Designing a minibinder against dUTP diphosphatase

The starting design is a helical minibinder of 90 residues that rests its first two helices, and the acidic loop between them, against the enzyme dUTP diphosphatase. All structures and binding effects described here come from computation, and none has been measured in the laboratory.

Target sequence: MHLKLKPENESVKSLYENHNSYHEGDSGLDLFTTNDIVIPPKCLSFKIDLQLACEAFVDKSKQGNISYYLYPRSSMGAKTPLRLSNSVGIIDASYRGNLIGIVDNLSDEEYSIPVRTRLFQLCSPNLEPITFQIVNSLSETSRGSGGLGSTG

Starting binder sequence: DDEEFRRFFLRLLSFLRENYGFDDDDDDAFNPWELQRLGRREFRRQLRRNGRANFRSLLRFLARTEPGANRRRFRREIRRFARRYLRDFQ

Here is the predicted structure of the unmutated complex.
């Protein structure tokens, strides 16, 4: 799977220009938090805006978009009280908004997450190797073209 | 309350990620959830006992919680953090 990554700003862009945990051909692309986050005790459905929009293709030929997944990283389950609220995020091929990680804090205590923390990863439907490029714009779709209320 | 601890801990975790190589895919890496839980418990204990927290002693406590093969390296990074940032918290 080949990804076009559209960071919202220069600070988010720099996280992916020097993505030191990515190796070409990896089956998952780790995503970064873009700010310090504090999640209240027992908070359900807390939305983490990753300030990154994406467009996925089968390969580097960029012939046709595909849907893909937002998964938790294994360490999120093993080393945090956070759980992905929807078990897995399905990202429609036509979705052009920022990626949102939605988590539950199962702890009776607040949980603090610094900027540049890797909680989530993007995967292809069949775990094929991932390549990416950073871009300034994504292709328009009928869902994102007019600011119309979509049920997405 | 816990706001002073929160600010301290976020700074500490950011530092450790940059310098200690805190990669949470590695089973040998320290557990940030345990570190935060143990750190908050010790912070609250100091508030109850002394009416205030001592972040130098809190860092010494946290440095002793790392059980792994990287314990010496972890203690070194805790001392480096203290030299650079500890004055911001007292």
């Amino acid at each position: 799977m080949h990804l076009k990554l559209k960071p919202e700003n220069e600070s988010v862009k720099s996280l992916y220009e020097n993505h030191n945990s990515y190796h070409e051909g990896d089956s998952g692309l780790d995503l970064f938090t873009t700010n310090d986050i504090v999640i209240p005790p027992k908070c359900l459905s807390f939305k983490i805006d990753l300030q990154l929009a994406c467009e996925a293709f089968v390969d580097k030929s960029k012939q046709g978009n595909i849907s893909y997944y937002l998964y938790p990283r294994s360490s999120m389950g093993a080393k945090t009280p956070l759980r992905l609220s929807n078990s897995v995020g399905i990202i429609d091929a036509s979705y052009r908004g920022n990626l949102i990680g939605i988590v539950d804090n199962l702890s009776d205590e607040e949980y603090s997450i610094p900027v540049r923390t890797r909680l989530f990863q993007l995967c292809s439907p069949n775990l094929e190797p991932i390549t990416f490029q950073i871009v300034n714009s994504l292709s328009e779709t009928s869902r994102g073209s007019g600011g119309l209320g979509s049920t997405g | 309350d816990d706001e002073e601890f929160r600010r301290f801990f976020l700074r500490l975790l950011s530092f450790l990620r940059e310098n200690y190589g805190f990669d949470d895919d590695d089973d040998d890496a320290f557990n940030p959830w345990e570190l935060q839980r143990l750190g908050r418990r010790e912070f609250r204990r100091q508030l109850r006992r002394n009416g205030r927290a001592n972040f130098r002693s809190l860092l010494r406590f946290l440095a002793r919680t790392e059980p792994g093969a990287n314990r010496r390296r972890f203690r070194r990074e805790i001392r480096r953090f203290a030299r650079r940032y500890l004055r911001d918290f007292q």

On the binder's first helix, Arg6 forms a salt bridge with target Glu110, while Leu10 and Leu13 cover the region around target Pro114. Aspartates in the loop pair with target Arg73 and Arg118. On the second helix, Trp33 lies against target Lys79, Thr80, Pro81 and Tyr111, Gln36 hydrogen bonds to target Ser112, and Arg40 pairs with target Glu109. Below, every change is in the binder, and target residues are always labelled as such.

The first variant, N70R, replaces a fourth-helix asparagine that has no lasting contact with the target. Predicted affinity is about the same. The arginine makes no lasting contact either, probably because it is too far away, and the starting design stays.

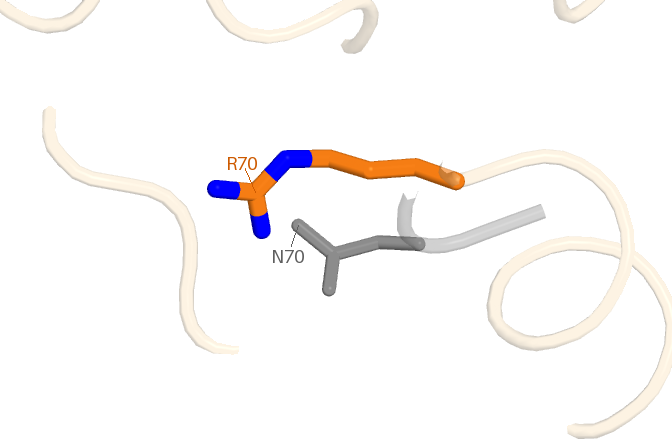
N70R, with no target residue near enough to draw; close-ups show old side chains in gray, new ones in orange and target residues in blue. The close-ups each come from a single predicted structure, whose polar contacts are dashed; the text follows the consensus of the predictions, so the two can differ.

R37N shortens a second-helix arginine that only grazes target Glu109. The modelled interface deteriorates sharply, and the binder can no longer be placed with confidence. So faint a contact does not explain this, and the change is dropped.

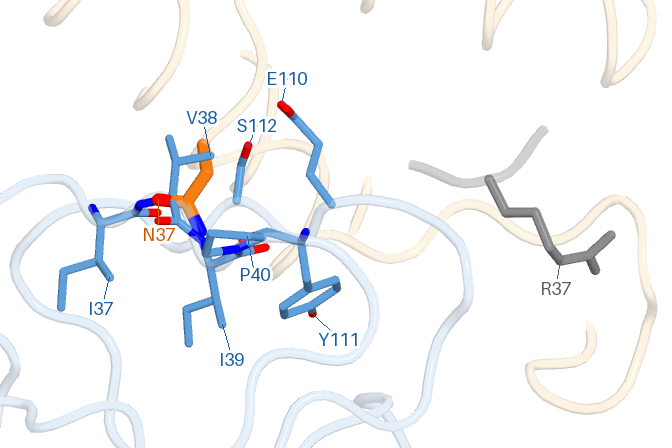
R37N, overlaid on the earlier pose, near target Glu110, Tyr111 and Ser112.

Next comes F22L+D25P+N31S+G39A. In the loop, Asp25 pairs with target Arg73 and Asn31 leans on target Lys79, while Phe22 and the second helix's Gly39 make no regular contact. Predicted affinity is higher, and this becomes the best design so far. Pro25 gives up the salt bridge and brushes target Lys79, Ser31 keeps its predecessor's contact, and Asp27 and Trp33 gain backbone hydrogen bonds to that lysine. Proline may stiffen the loop and alanine may steady the helix, but their contributions cannot be separated.

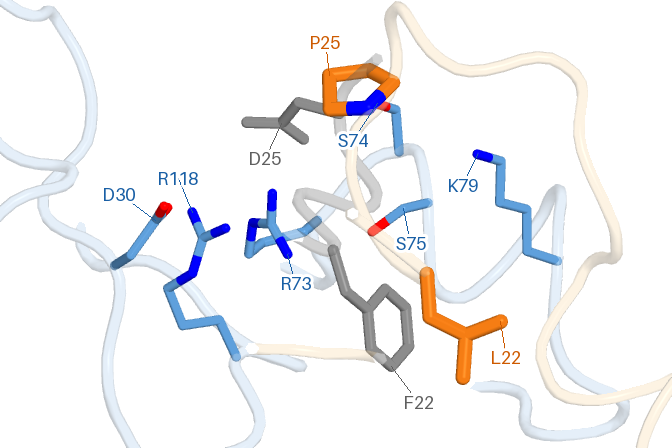
D25P and F22L, with target Arg73, Ser75, Lys79 and Arg118.

R6T+L10P alters the first helix, where Arg6 pairs with target Glu110 and Leu10 covers target Asp36 and Ser112 through Pro114. Predicted affinity is much lower, with no reliable placement. Threonine cannot form the salt bridge and proline disrupts helices, so either could be responsible. Neither is kept.

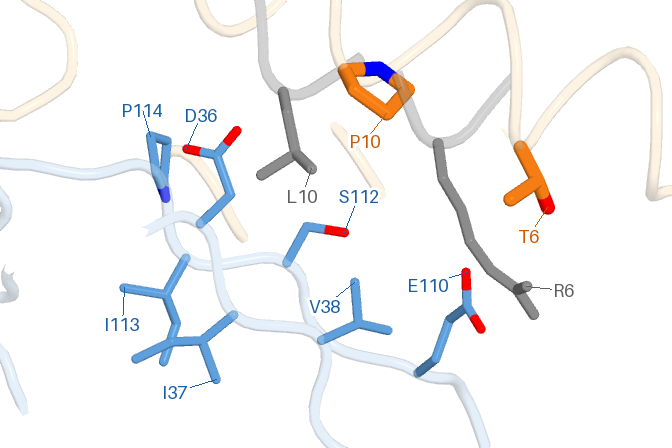
L10P and R6T, with target Asp36, Glu110, Ser112 and Pro114.

In L13I+P25K+R41W+R44N, the outgoing Leu13 rests on target Ser112 and Pro114, Pro25 skims target Lys79, Arg41 has no regular partner, and Arg44 pairs with target Glu109. The modelled interface deteriorates severely, leaving the pose uncertain, and the variant is discarded. Plausible costs include the lost charge at position 44 and a lysine brought near an already positive patch.

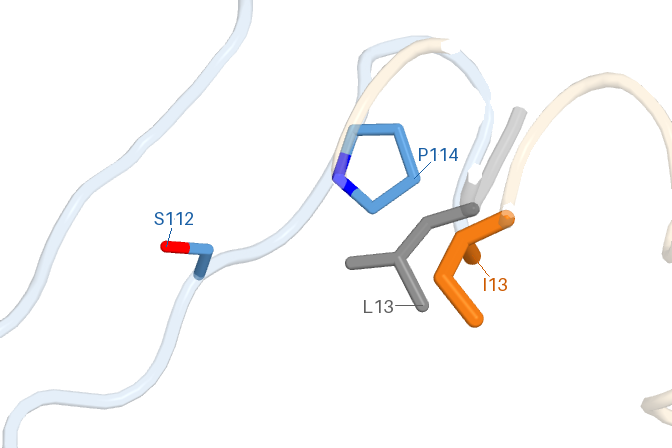
L13I beside target Ser112 and Pro114.

R17V+W33Y changes both helices. Arg17 hydrogen bonds to the backbone of target Val115 and lies along target Arg116; Trp33 touches target Thr80 and Pro81 and shares a backbone hydrogen bond with target Lys79. The modelled interface improves, making this the best design so far. Tyr33 keeps those contacts and adds target Ser107 and Tyr111. Val17 touches the target only lightly, while Asp23 gains hydrogen bonds to target Arg73 and Arg118. The smaller ring may fit better, or removing a positive charge beside target Arg116 may help.

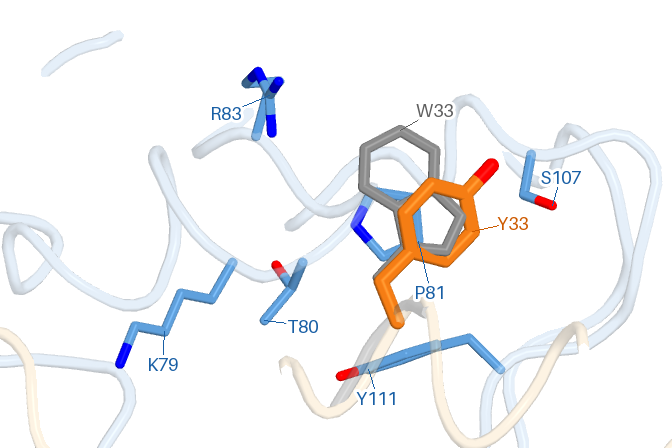
W33Y among target Lys79, Thr80, Pro81, Ser107 and Tyr111.

R41E reverses the charge of a second-helix residue with no regular partner on the target. Predicted affinity hardly moves. Glu41 is equally unengaged, suggesting that charge matters little here, and Arg41 remains.

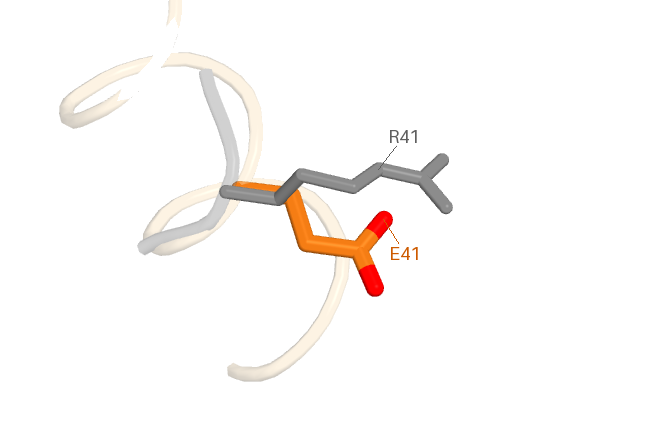
R41E, with no target residue close enough to show.

L13V+P25D trims the leucine on target Ser112 and Pro114 and replaces the proline, which now sits against target Ser75. The result is a much lower predicted affinity, so both are set aside. Val13 retains only target Pro114, Asp25 fails to recover its original salt bridge, and Asp23 loses some of its hold on target Arg118. Valine, like isoleucine, branches close to the backbone and may suit this helical site less well than leucine, though the loop change could matter as much.

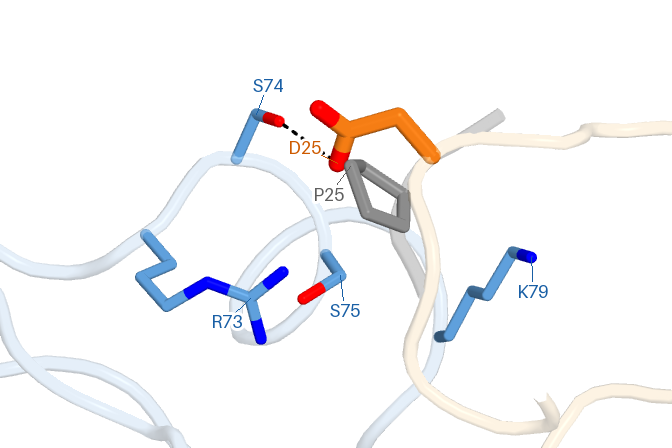
P25D beside target Arg73, Ser74, Ser75 and Lys79.

R6H+L10V+V17A+R40I replaces the arginines paired with target Glu110 and Glu109, the leucine on target Asp36 and Ser112, and the valine grazing target Arg116. The modelled interface deteriorates greatly, and no dependable pose emerges. Removing positive charge opposite the glutamates while shrinking nonpolar side chains probably takes away too much. The best design so far stands.

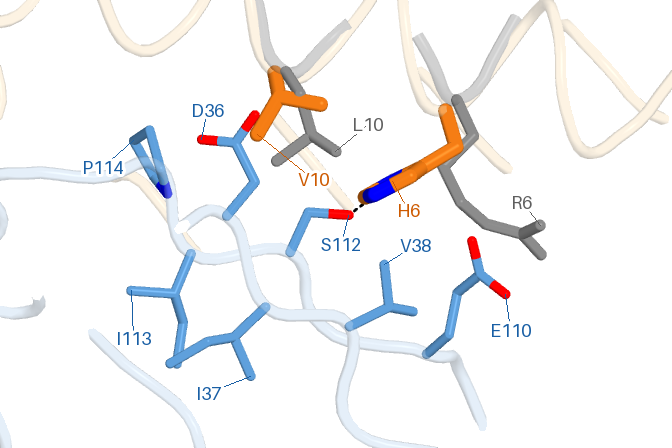
L10V and R6H, with target Asp36, Val38, Glu110 and Ser112.

R6F+S14I+D23Q+Q36T spans the interface. Arg6 pairs with target Glu110, Ser14 brushes target Pro114 and Val115, Asp23 engages target Arg73, Ser75 and Arg118, and Gln36 lies on target Tyr111 and bonds to the backbone of target Ser112. Predicted affinity is far lower, the placement is unreliable, and nothing is kept. Neutral residues at positions 6 and 23 cannot make salt bridges, a likely part of the cost.

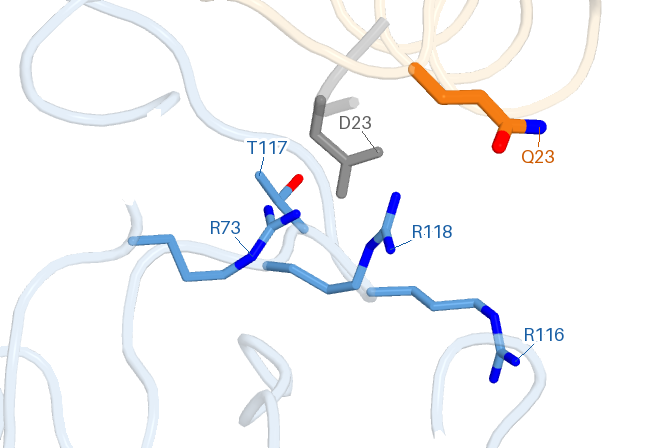
D23Q, overlaid on the earlier pose, near target Arg73, Thr117 and Arg118.

P25K+P32H+Y33F+Q36N changes the prolines touching target Ser75 and Lys79, the tyrosine against target Thr80, Pro81, Ser107 and Tyr111, and the glutamine on target Ser112. Again the modelled interface deteriorates sharply, and the variant is dropped. Lys25 finds no partner, His32 moves to target Tyr111 and Thr117, and Phe33 loses target Pro81, Ser107 and the backbone bond to target Lys79. Asn36 keeps the glutamine's contacts, but Asp23 loses its bonds to target Arg73 and Ser75. The loop and the start of the helix appear to have shifted out of their earlier fit.

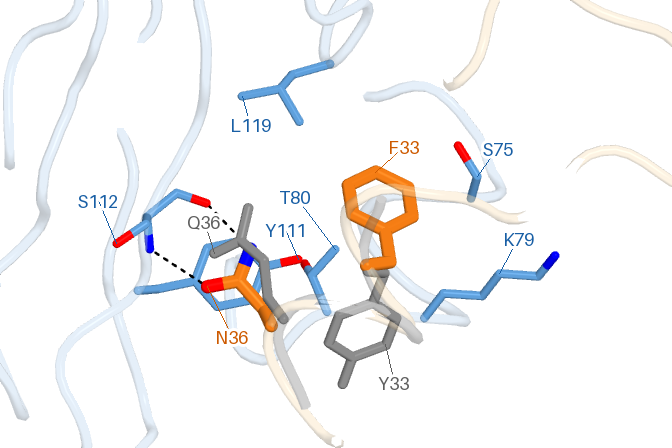
Y33F and Q36N, with the earlier binder overlaid on the new pose, near target Lys79, Thr80, Tyr111 and Ser112.

L10Q+R37N replaces the leucine on target Asp36 and Ser112 and the arginine that skims target Glu109. Predicted affinity is lower, and neither change is adopted. The polar Gln10 loses target Ser112, perhaps because this site prefers a nonpolar side chain. Asn37 still skims the glutamate, so R37N does not always unseat the binder, although it may share the cost.

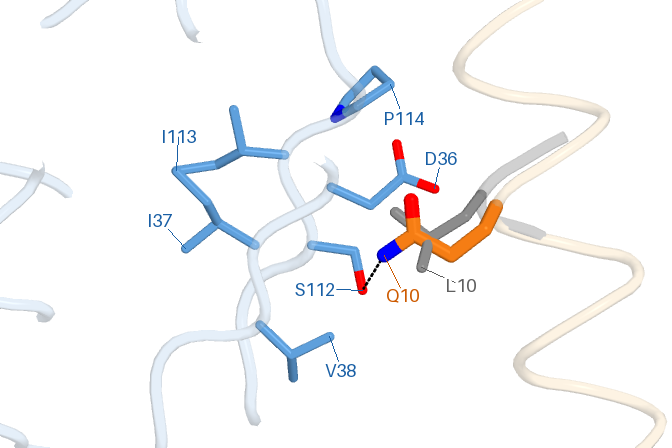
L10Q with target Asp36, Val38, Ser112 and Pro114.

D24N+P25N+D27E+S31T reworks the loop. Asp24 pairs with target Arg118, Pro25 rests on target Ser75, and Asp24, Asp27 and Ser31 all contact target Lys79. There is no appreciable change in predicted affinity, so the best design so far stays. Asn24 trades the salt bridge for a hydrogen bond, Asn25 bonds to target Arg73, Ser74 and Ser75, Glu27 loses a backbone bond, and Thr31 behaves like serine. Gains and losses may roughly cancel.

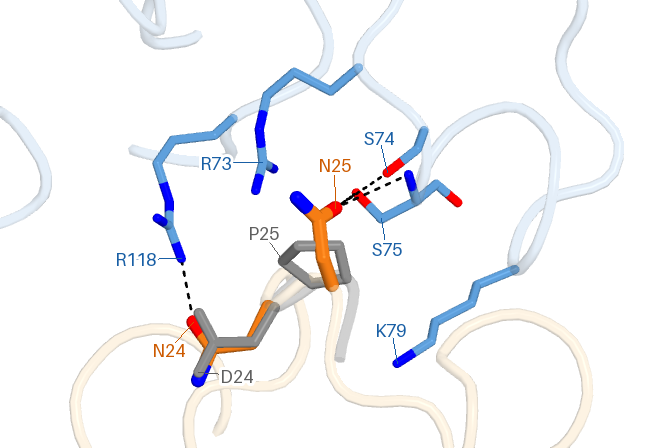
P25N and D24N, with target Arg73, Ser74, Ser75, Lys79 and Arg118.

F9L replaces a first-helix phenylalanine that has no lasting target contact. The modelled interface improves, and this is now the best design so far. Leu9 only brushes target Ser112, but in the loop Asp24 gains a salt bridge with target Arg73 and Asp27 with target Lys79. The direct contact explains little; the smaller side chain may let the binder settle differently.

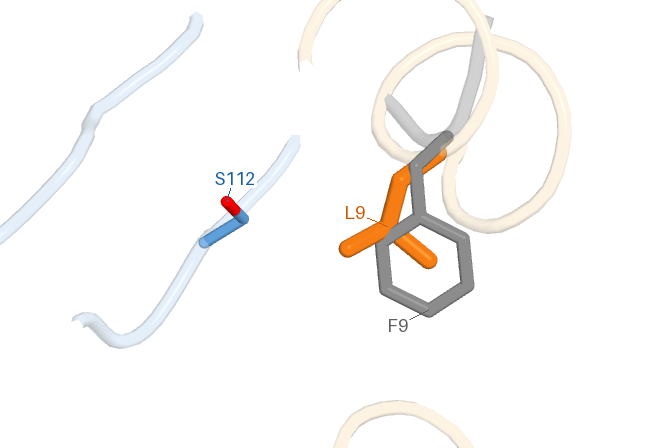
F9L beside target Ser112.

R6A+P25S+D27N+R40K changes Arg6, which touches target Val38 and pairs with target Glu110; Pro25 and Asp27, which respectively lean on and pair with target Lys79; and Arg40, now only lightly against target Glu109 and Glu110. Predicted affinity is lower, and the variant is not kept. Ala6 loses contact, while Ser25, Asn27 and Lys40 hydrogen bond to target Ser74, Lys79 and Glu110, respectively. These bonds apparently do not repay the lost salt bridges.

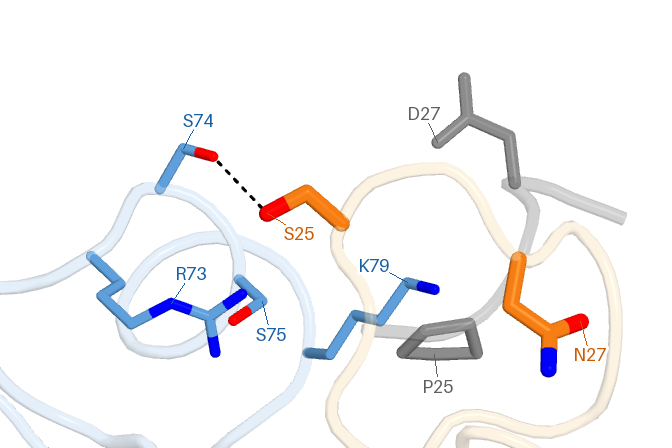
P25S and D27N, with the earlier binder overlaid on the new pose, near target Arg73, Ser74, Ser75 and Lys79.

Q36F+R37Y puts aromatic rings in place of the glutamine on target Tyr111 and Ser112 and the arginine grazing target Glu109. The modelled interface deteriorates badly, with no trustworthy placement, and both are rejected. Phenylalanine cannot supply the glutamine's side-chain hydrogen bond, and the rings may crowd the target's strand.

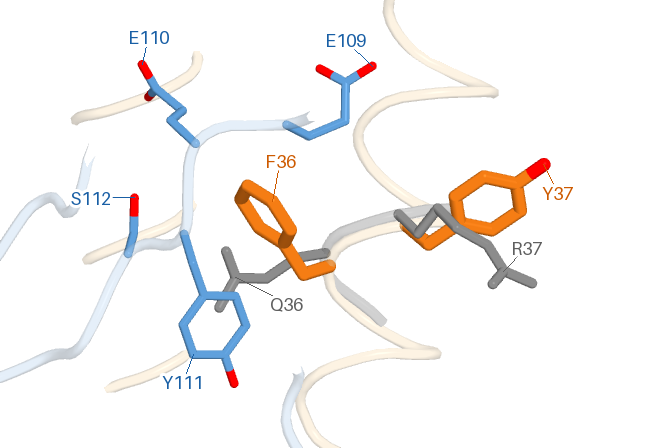
Q36F and R37Y, with target Glu109, Glu110, Tyr111 and Ser112.

The best design overall carries F9L+R17V+F22L+D25P+N31S+W33Y+G39A. Its modelled interface is confident, and its predicted affinity is much higher than that of the starting design.

Final binder sequence: DDEEFRRFLLRLLSFLVENYGLDDPDDDAFSPYELQRLARREFRRQLRRNGRANFRSLLRFLARTEPGANRRRFRREIRRFARRYLRDFQ

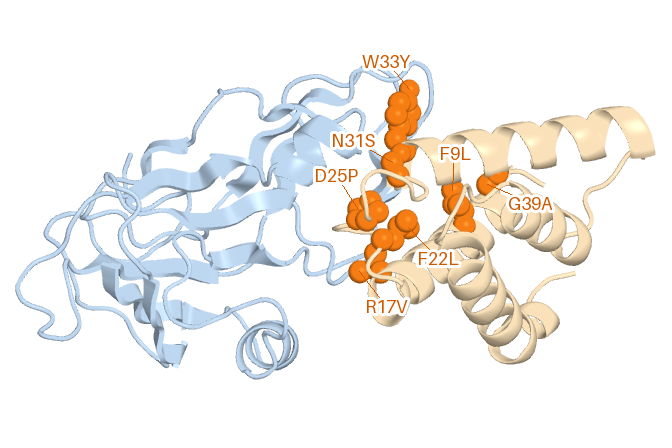
The final complex, with the target in pale blue, the binder in pale orange and side chains that differ from the start as orange spheres.

Against this target, the predictions favor complementary charges around a closely fitted core. Binder Arg6 and Arg44 meet target Glu110 and Glu109, while Asp23, Asp24 and Asp27 meet target Arg118, Arg73 and Lys79. Leucines at positions 10 and 13 cover target Asp36, Ser112 and Pro114, and the predictions prefer leucine to phenylalanine at position 9. Pro32 and Tyr33 fit the stretch from target Lys79 to Pro81, with the tyrosine reaching target Tyr111, and Gln36 offers a hydrogen bond to the backbone of target Ser112. Positions 41 and 70 tolerate the changes tried, and parts of the loop accept similar polar residues.

The predictions disfavor replacing Arg6 or Arg37, putting proline, glutamine, valine or isoleucine in place of the leucines at 10 and 13, placing lysine at 25, and adding aromatic bulk at 36 and 37. Most of these were tried only in combination, so they are cautions rather than established rules for single residues.